Engineer: The target is a phospholipase from Actinomycetota, possibly just one domain of it. The site is a patch of strands and loops rich in acidic residues, and the binder is a nanobody.

Target sequence: MTPNHHHSTVARPEHVMLDLGPGVGALVLHTGADLHGVEIEISPAGSDAERSHKQVHERPVAGRPLYGAVFDRLPAGEYTLWLDDRPLRRKVAVAGAAVTDISIKEAQQ

Starting binder: QVQLQESGGGLVQAGGSLRLSCAASGNTFSKKNMGWYRQAPGKEREFVAAISSYGSTAYADSVKGRFTISRDNAKNTVYLQMNSLKPEDTAVYYCASGGGRYWGQGTQVTVSS

Predicted starting complex, target first:
Amino acid sequence: MTPNHHHSTVARPEHVMLDLGPGVGALVLHTGADLHGVEIEISPAGSDAERSHKQVHERPVAGRPLYGAVFDRLPAGEYTLWLDDRPLRRKVAVAGAAVTDISIKEAQQ
Amino acid sequence: QVQLQESGGGLVQAGGSLRLSCAASGNTFSKKNMGWYRQAPGKEREFVAAISSYGSTAYADSVKGRFTISRDNAKNTVYLQMNSLKPEDTAVYYCASGGGRYWGQGTQVTVSS
Repeated sequence: MTPNHHHSTVARPEHVMLDLGPGVGALVLHTGADLHGVEIEISPAGSDAERSHKQVHERPVAGRPLYGAVFDRLPAGEYTLWLDDRPLRRKVAVAGAAVTDISIKEAQQ
Repeated sequence: QVQLQESGGGLVQAGGSLRLSCAASGNTFSKKNMGWYRQAPGKEREFVAAISSYGSTAYADSVKGRFTISRDNAKNTVYLQMNSLKPEDTAVYYCASGGGRYWGQGTQVTVSS
């Protein structure tokens, strides 16, 4: 594996390495177990059709499972998160050289 | 409302195979994440498998290599192919959509030793 010497790499308690840089951040979306394996979409604010996606993975932390999707290498800006083509949250701010953590609780019905 | 109907459950001997189907109502099936969960008596419901609208999959460790989830968007159907079945796979299997917002009534799978 070739190391990336052009960006900072930040280890997370979820055993995930995040690649950050000037004007480039990351977003970690924390979920419950009910979203395990679900694809979450993200789009820049104002551009609902410009989507990329990440799967919610189960990751052990201190021997307990945590669930989340990681959007690495995001240009700084505002974003919309989507589930099944409906907005979960709009105006999510991502700052450069930083990790943004947000949580969602998808209630039954 | 989304309605989900599972089928294909039954009694099978250990080592055998079974294919579950889940028919979904609605016009936007191809854009939905779909999943299978199971619940044995006296146990919490547990994740089995998921398939996204992008075709990516995830499996519980206990079923990896034995179960395969797939989807047919033209038929609004998701499948669970279960191979090398074990008695501990005995449970009611549920199809789920919408990140757990919608659930079917379940289909019983019983694996005899």

How do they meet?

Analyst: The structures are predictions, and every shift in binding is computed from them, not measured. Numbering runs sequentially along each chain, without an antibody scheme. In the binder's CDR1, K32 rests on target D84, while N33 hydrogen-bonds to D84 and the backbone of target E39. CDR2 covers target G37, E39, E41 and H53, the framework meets target D34 and H36, and CDR3 reaches target D84 and Q108.

Engineer: The first round is S52→N in CDR2. Which way does affinity move?

Analyst: Sharply downward, by prediction. Binder S52 sits against target E39, and with asparagine the binder cannot be placed reliably. The spot may have room only for a small side chain. The starting design stays.

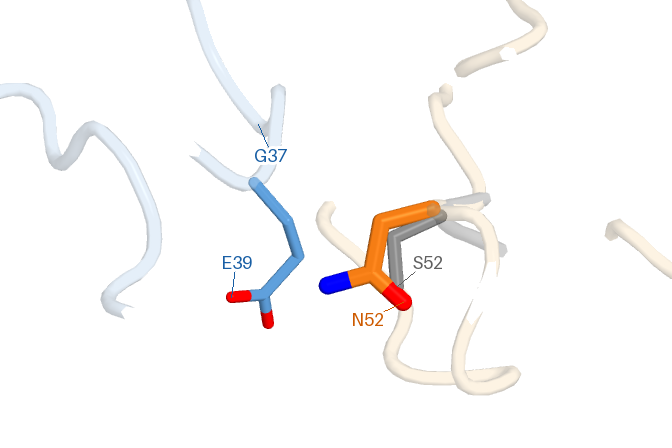
S52→N overlaid on the earlier pose, with the old side chain gray, the new one orange, and target G37 and E39 blue. The close-ups each come from a single predicted structure, whose polar contacts are dashed; some don't hold up in repeat predictions, and the text doesn't count them.

Engineer: Is A58→G in CDR2 with R101→L in CDR3 a gain in affinity?

Analyst: No, predicted affinity falls a long way. Binder A58 only grazes target H36, G37 and Q55, and binder R101 lies near the like-charged target R86. Removing that repulsion might seem helpful, but the variant has no dependable pose, and the two effects cannot be separated.

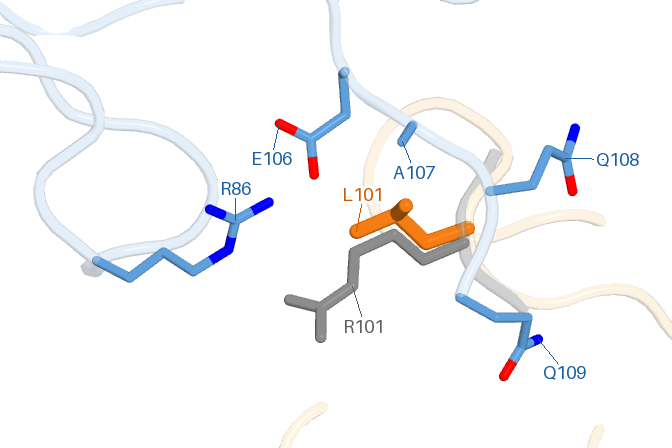
R101→L overlaid on the earlier pose, near target R86, A107 and Q108.

Engineer: Suppose I order K31→Y in CDR1 with Y102→H in CDR3. Better or worse than the start?

Analyst: Better, the prediction says, so this becomes the best design so far. Binder K31 brushes target D84 and D85, the tyrosine brushes only D84, and position 102 has no lasting contact either way. The difference appears at binder K32, which gains a salt bridge to target E41 and packing against D85, though it also nears the target's positive R51. The effect looks indirect, and neither change can take the credit alone.

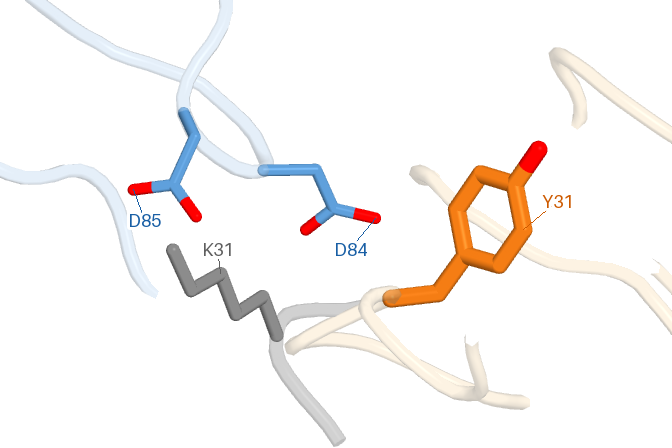
K31→Y beside target D84 and D85.

Engineer: From there, where do Y31→W and K32→R send affinity?

Analyst: Likely far downward. Binder Y31 hardly meets target D84, but K32 forms salt bridges with target E41 and D85. Arginine keeps the charge, yet no convincing complex emerges. Added bulk at either position could be responsible.

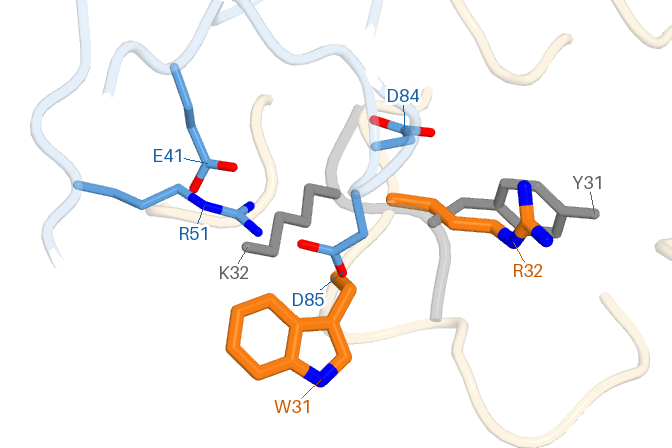
Y31→W and K32→R overlaid on the earlier pose, with target E41, R51, D84 and D85.

Engineer: Does H102→Q raise affinity?

Analyst: No, it lowers predicted affinity, so H102 stays. Neither side chain holds a contact with the target, but binder K32 loses its bridge to target E41 and its packing on D85. That suggests position 102 influences how CDR1 sits, although the contacts don't show how.

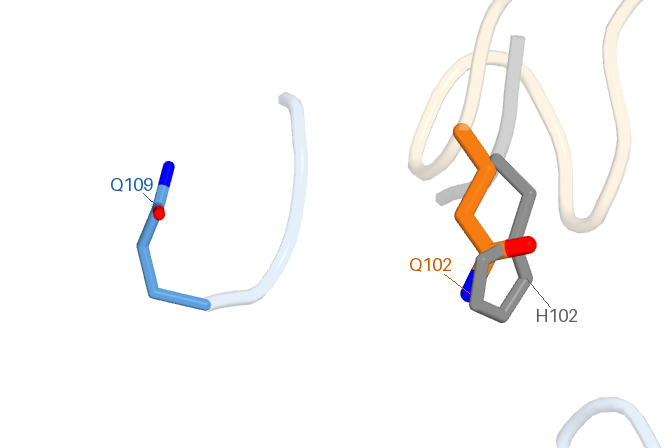
H102→Q with target Q109.

Engineer: Would G98→R in CDR3 bind better or worse than the best design so far?

Analyst: Better, as modelled, and it is carried forward. The glycine offers a backbone hydrogen bond to target D84, whereas arginine lies against target L83 and D84, despite the target's R86 nearby. Binder G100 gains a backbone hydrogen bond with target D34. Binder R101 leaves R86, forms a salt bridge with D34 and rests on target L35. The benefit plausibly comes from the whole loop settling in.

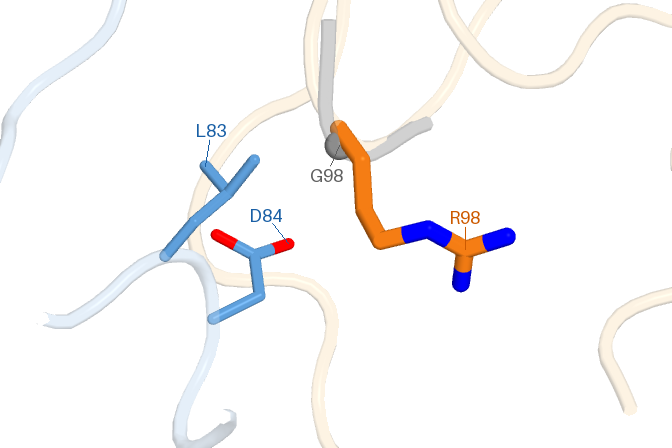
G98→R beside target L83 and D84.

Engineer: Which direction for K32→R together with Y54→G?

Analyst: A steep drop is expected. Binder Y54 lies against target E39, E41 and H53 and hydrogen-bonds to E41, which binder K32 also pairs with. Altering both partners of that glutamate leaves no trustworthy pose, and this round cannot divide the blame.

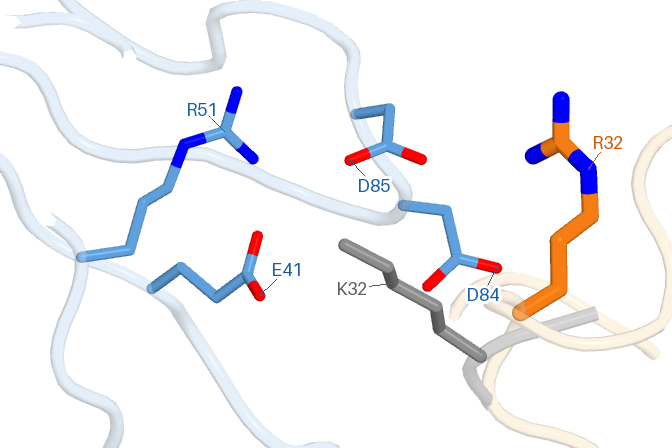
K32→R overlaid on the earlier pose, among target E41, R51, D84 and D85.

Engineer: Is K32→T alone an affinity gain?

Analyst: No, it is a large predicted loss, with the binder's placement uncertain. Lysine lays its long chain along target D84 and D85 and brings a positive charge to E41 and D85. Short, neutral threonine presumably cannot span those acids.

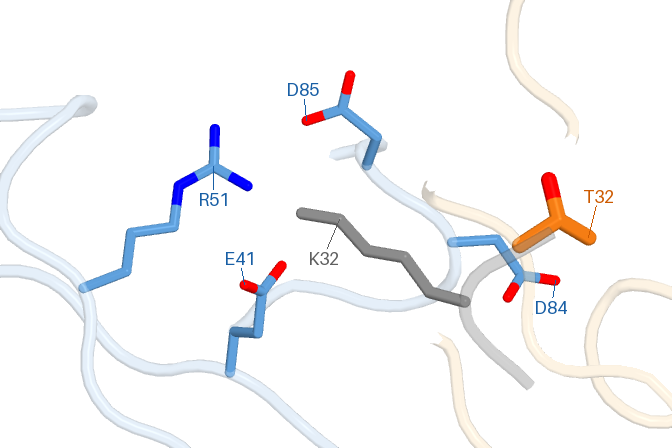
K32→T with target E41, R51, D84 and D85.

Engineer: I'm considering ordering Y54→K with S56→V. How does it compare?

Analyst: It is predicted to bind much worse. Binder S56 touches and hydrogen-bonds to target E39, and valine has no hydroxyl for that bond. Lysine suits the local charge but lacks the ring that binder Y54 sets against target E39, E41 and H53. With no reliable pose, either loss could matter.

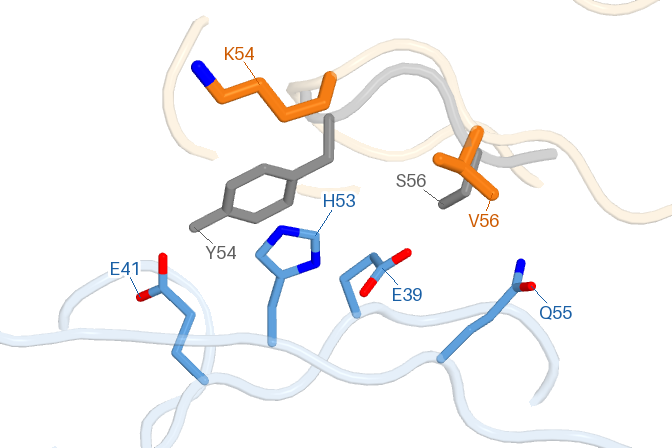
Y54→K and S56→V overlaid on the earlier pose, near target E39, E41, H53 and Q55.

Engineer: How does affinity shift with S30→K and Y54→H?

Analyst: Strongly downward, in the prediction. Binder S30 hydrogen-bonds to target D85, while the lysine finds no stable partner. Histidine at 54 hydrogen-bonds to target E39, as binder S52 now does, but the tyrosine's packing and bond to target E41 are gone. Binder K32 also loses its bridge to E41. The new bonds apparently fail to compensate.

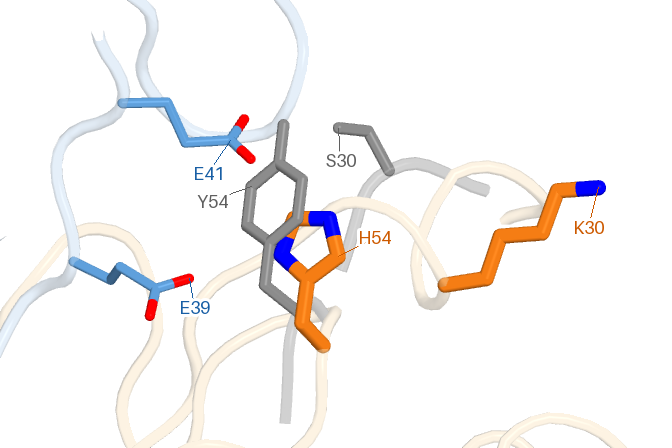
S30→K and Y54→H near target E39 and E41, with the old binder overlaid on the new pose.

Engineer: Do K32→R and S52→R improve affinity?

Analyst: No, computed affinity drops heavily, and no clear binding arrangement forms. Binder K32 already pairs with target E41 and D85, and binder S52 sits against target E39. Arginines look attractive beside these acids, but their size probably outweighs their charge.

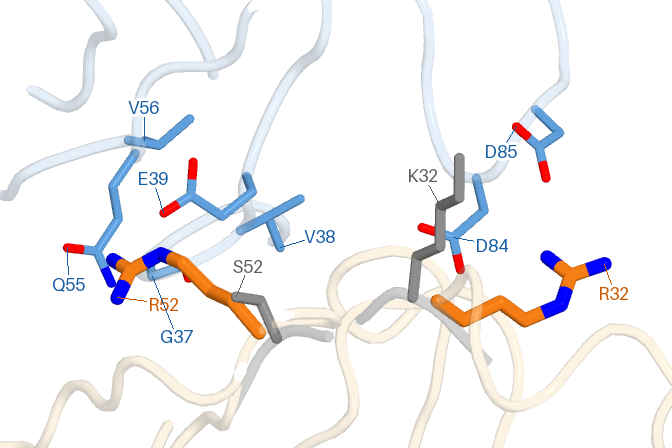
K32→R and S52→R overlaid on the earlier pose, with target E39, Q55, D84 and D85.

Engineer: And Y54→G by itself, better or worse than the best design so far?

Analyst: Far worse by prediction, with no settled pose. Glycine removes both the ring lying on target E39, E41 and H53 and the hydroxyl available to E41. This round isolates the tyrosine's importance, though extra loop flexibility may contribute.

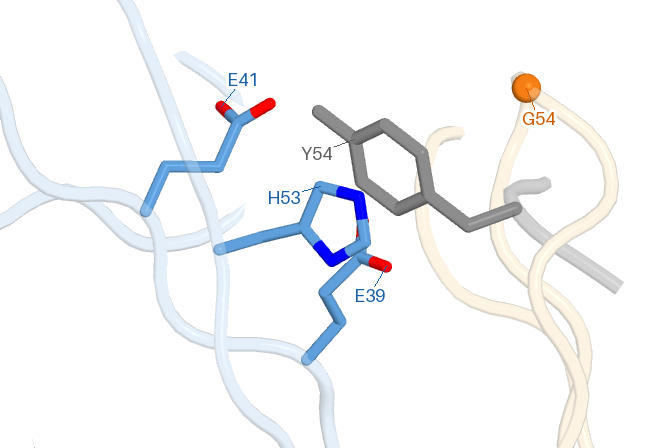
Y54→G beside target E39, E41 and H53.

Engineer: Which way does A50→R in CDR2 push affinity?

Analyst: Likely down, by a wide margin. Binder A50 fits against target G37, where the absence of a side chain allows a close approach. The arginine variant cannot be positioned with confidence, probably because it holds the surfaces apart.

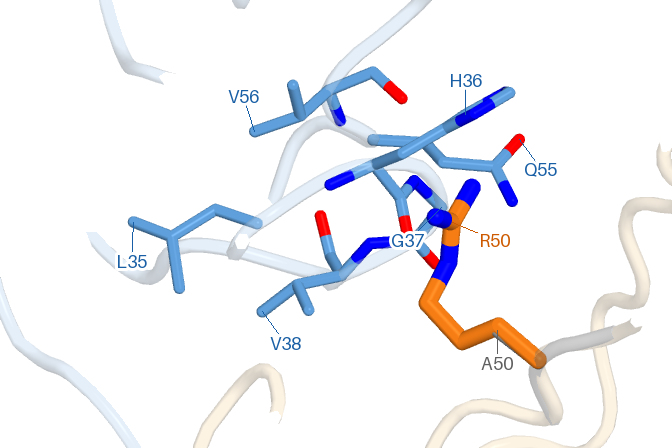
A50→R overlaid on the earlier pose, near target H36, G37, V38 and Q55.

Engineer: Is S56→K a gain-of-affinity change?

Analyst: No, modelled affinity falls greatly. Lysine still touches target E39, but it loses the serine's hydrogen bond and forms no salt bridge in return. In CDR3, binder G100 and R101 also let go of target D34, and R101 leaves target L35. A short hydrogen-bond donor seems to suit this spot better than a long cation.

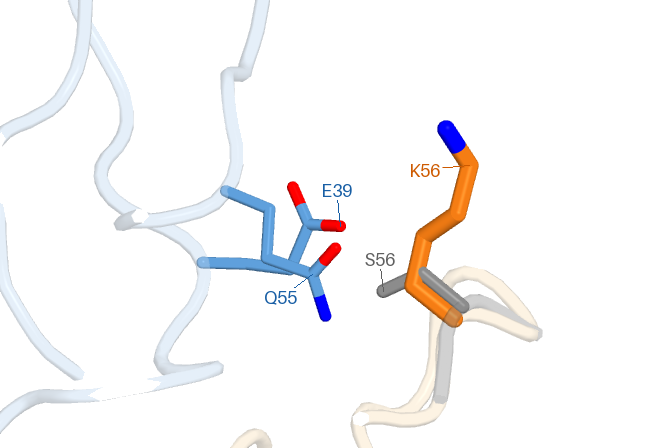
S56→K beside target E39 and Q55.

Engineer: If I order K32→N with R101→K, is binding better or worse?

Analyst: Expect it to be much worse. Asparagine lacks the charge that binder K32 offers target E41 and D85. Binder R101 bridges to target D34, lies on L35 and A107 and hydrogen-bonds to the target's K105 backbone, a combination lysine may not reproduce. The pose is unresolved, and so is each change's share.

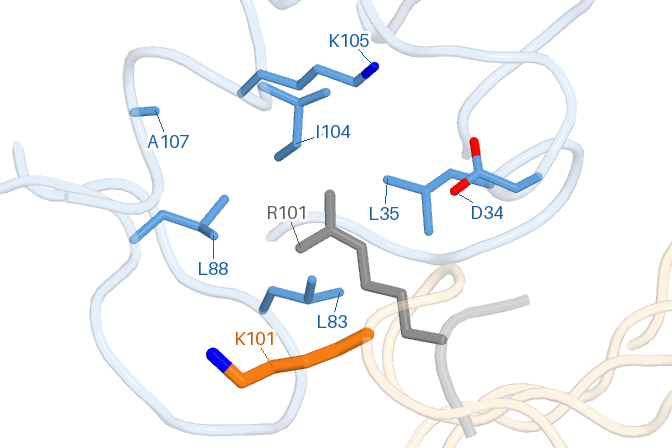
R101→K with target D34, L35, K105 and A107.

Engineer: What direction do you predict for S52→R with Y54→I?

Analyst: Affinity likely plunges. Both original residues lie against target E39, and the tyrosine also engages target E41 and H53. No credible pose results, so crowding at 52 and the missing ring and hydroxyl at 54 are only inferred causes.

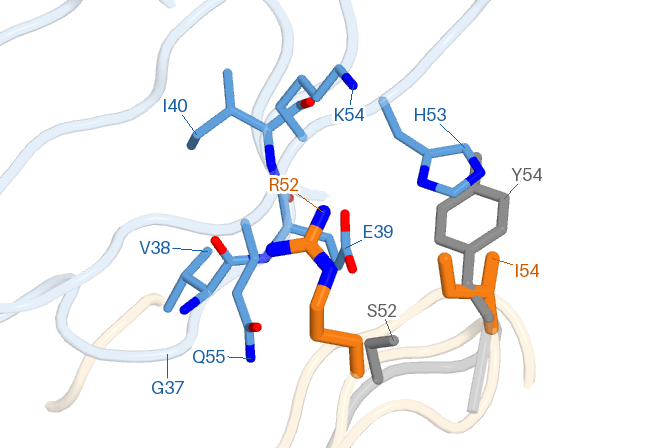
S52→R and Y54→I overlaid on the earlier pose, near target G37, E39, H53 and Q55.

Engineer: Does affinity gain from S52→Y with G99→I in CDR3?

Analyst: No, a major loss is predicted. Binder S52 is tucked against target E39, and binder G99 skims target D34, L35 and V38. Both replacements add bulk where there may be little space, but the placement is too uncertain to identify a clash.

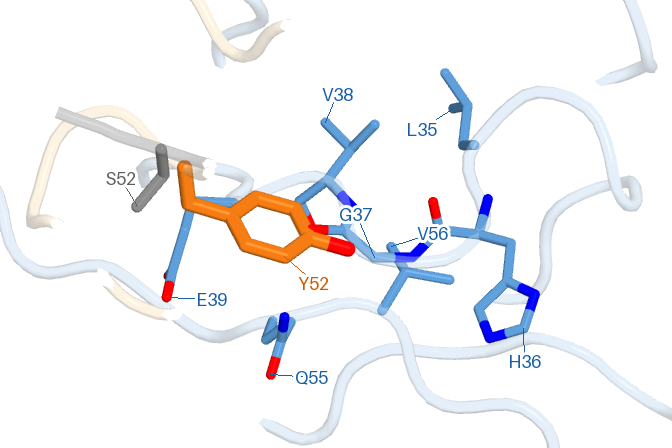
S52→Y overlaid on the earlier pose, with target G37, V38, E39 and Q55.

Engineer: Would R101→P bind better or worse than the best design so far?

Analyst: Far worse, as computed. Proline keeps none of the arginine's contacts with target D34, L35, K105 and A107. The binder shifts, and its Y37 and G100 both lose their hydrogen bonds to the target's D34 backbone. Proline may distort the loop as well as remove the charge.

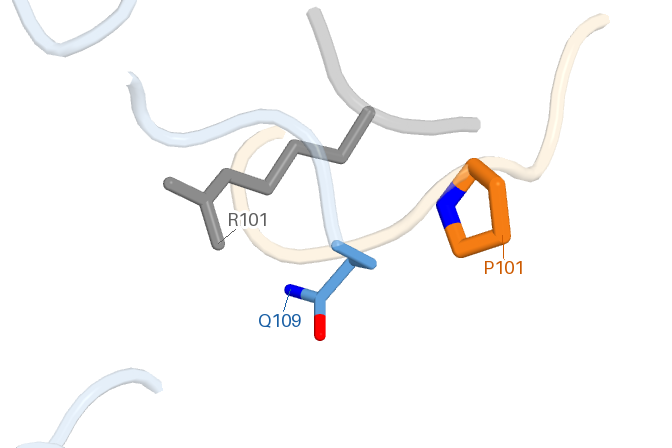
R101→P with target Q109, the old binder overlaid on the new pose.

Engineer: Which design comes out best overall?

Analyst: The one carrying K31→Y, G98→R and Y102→H. It is predicted to bind better than the start, and its interface is modelled with confidence.

Final binder: QVQLQESGGGLVQAGGSLRLSCAASGNTFSYKNMGWYRQAPGKEREFVAAISSYGSTAYADSVKGRFTISRDNAKNTVYLQMNSLKPEDTAVYYCASRGGRHWGQGTQVTVSS

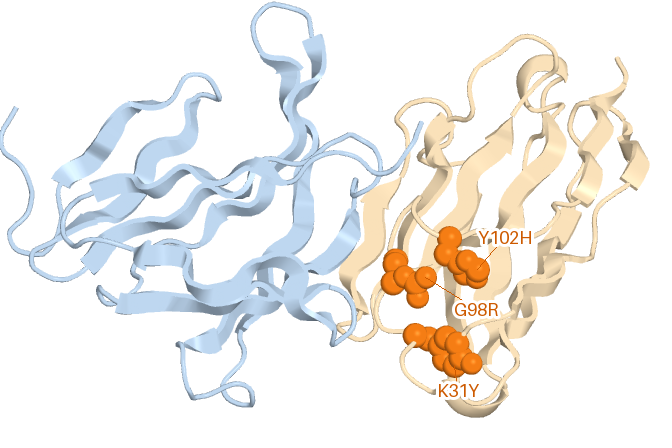
The final complex, with the target pale blue, the binder pale orange, and side chains that differ from the start as orange spheres.

Engineer: So what does this target want from a binder?

Analyst: The predictions favor positive charge in particular places: lysine at binder 32 between target E41 and D85, arginine at 101 reaching target D34, and arginine at 98 lying on target L83 and D84. In CDR2 they favor tyrosine at 54 against target E39, E41 and H53, small residues at 50 and 52, and serine at 56 to hydrogen-bond with target E39.

Binder S30, N33, Y37, T57 and G100 supply further hydrogen bonds, and F47 covers target H36, though none is varied alone. Binder Y31 and H102 are favored as a pair despite little direct contact. The predictions argue against bulk at 50 or 52, losing the tyrosine at 54, shortening the lysine at 32, proline at 101, and adding a positive residue merely because a target acid is nearby.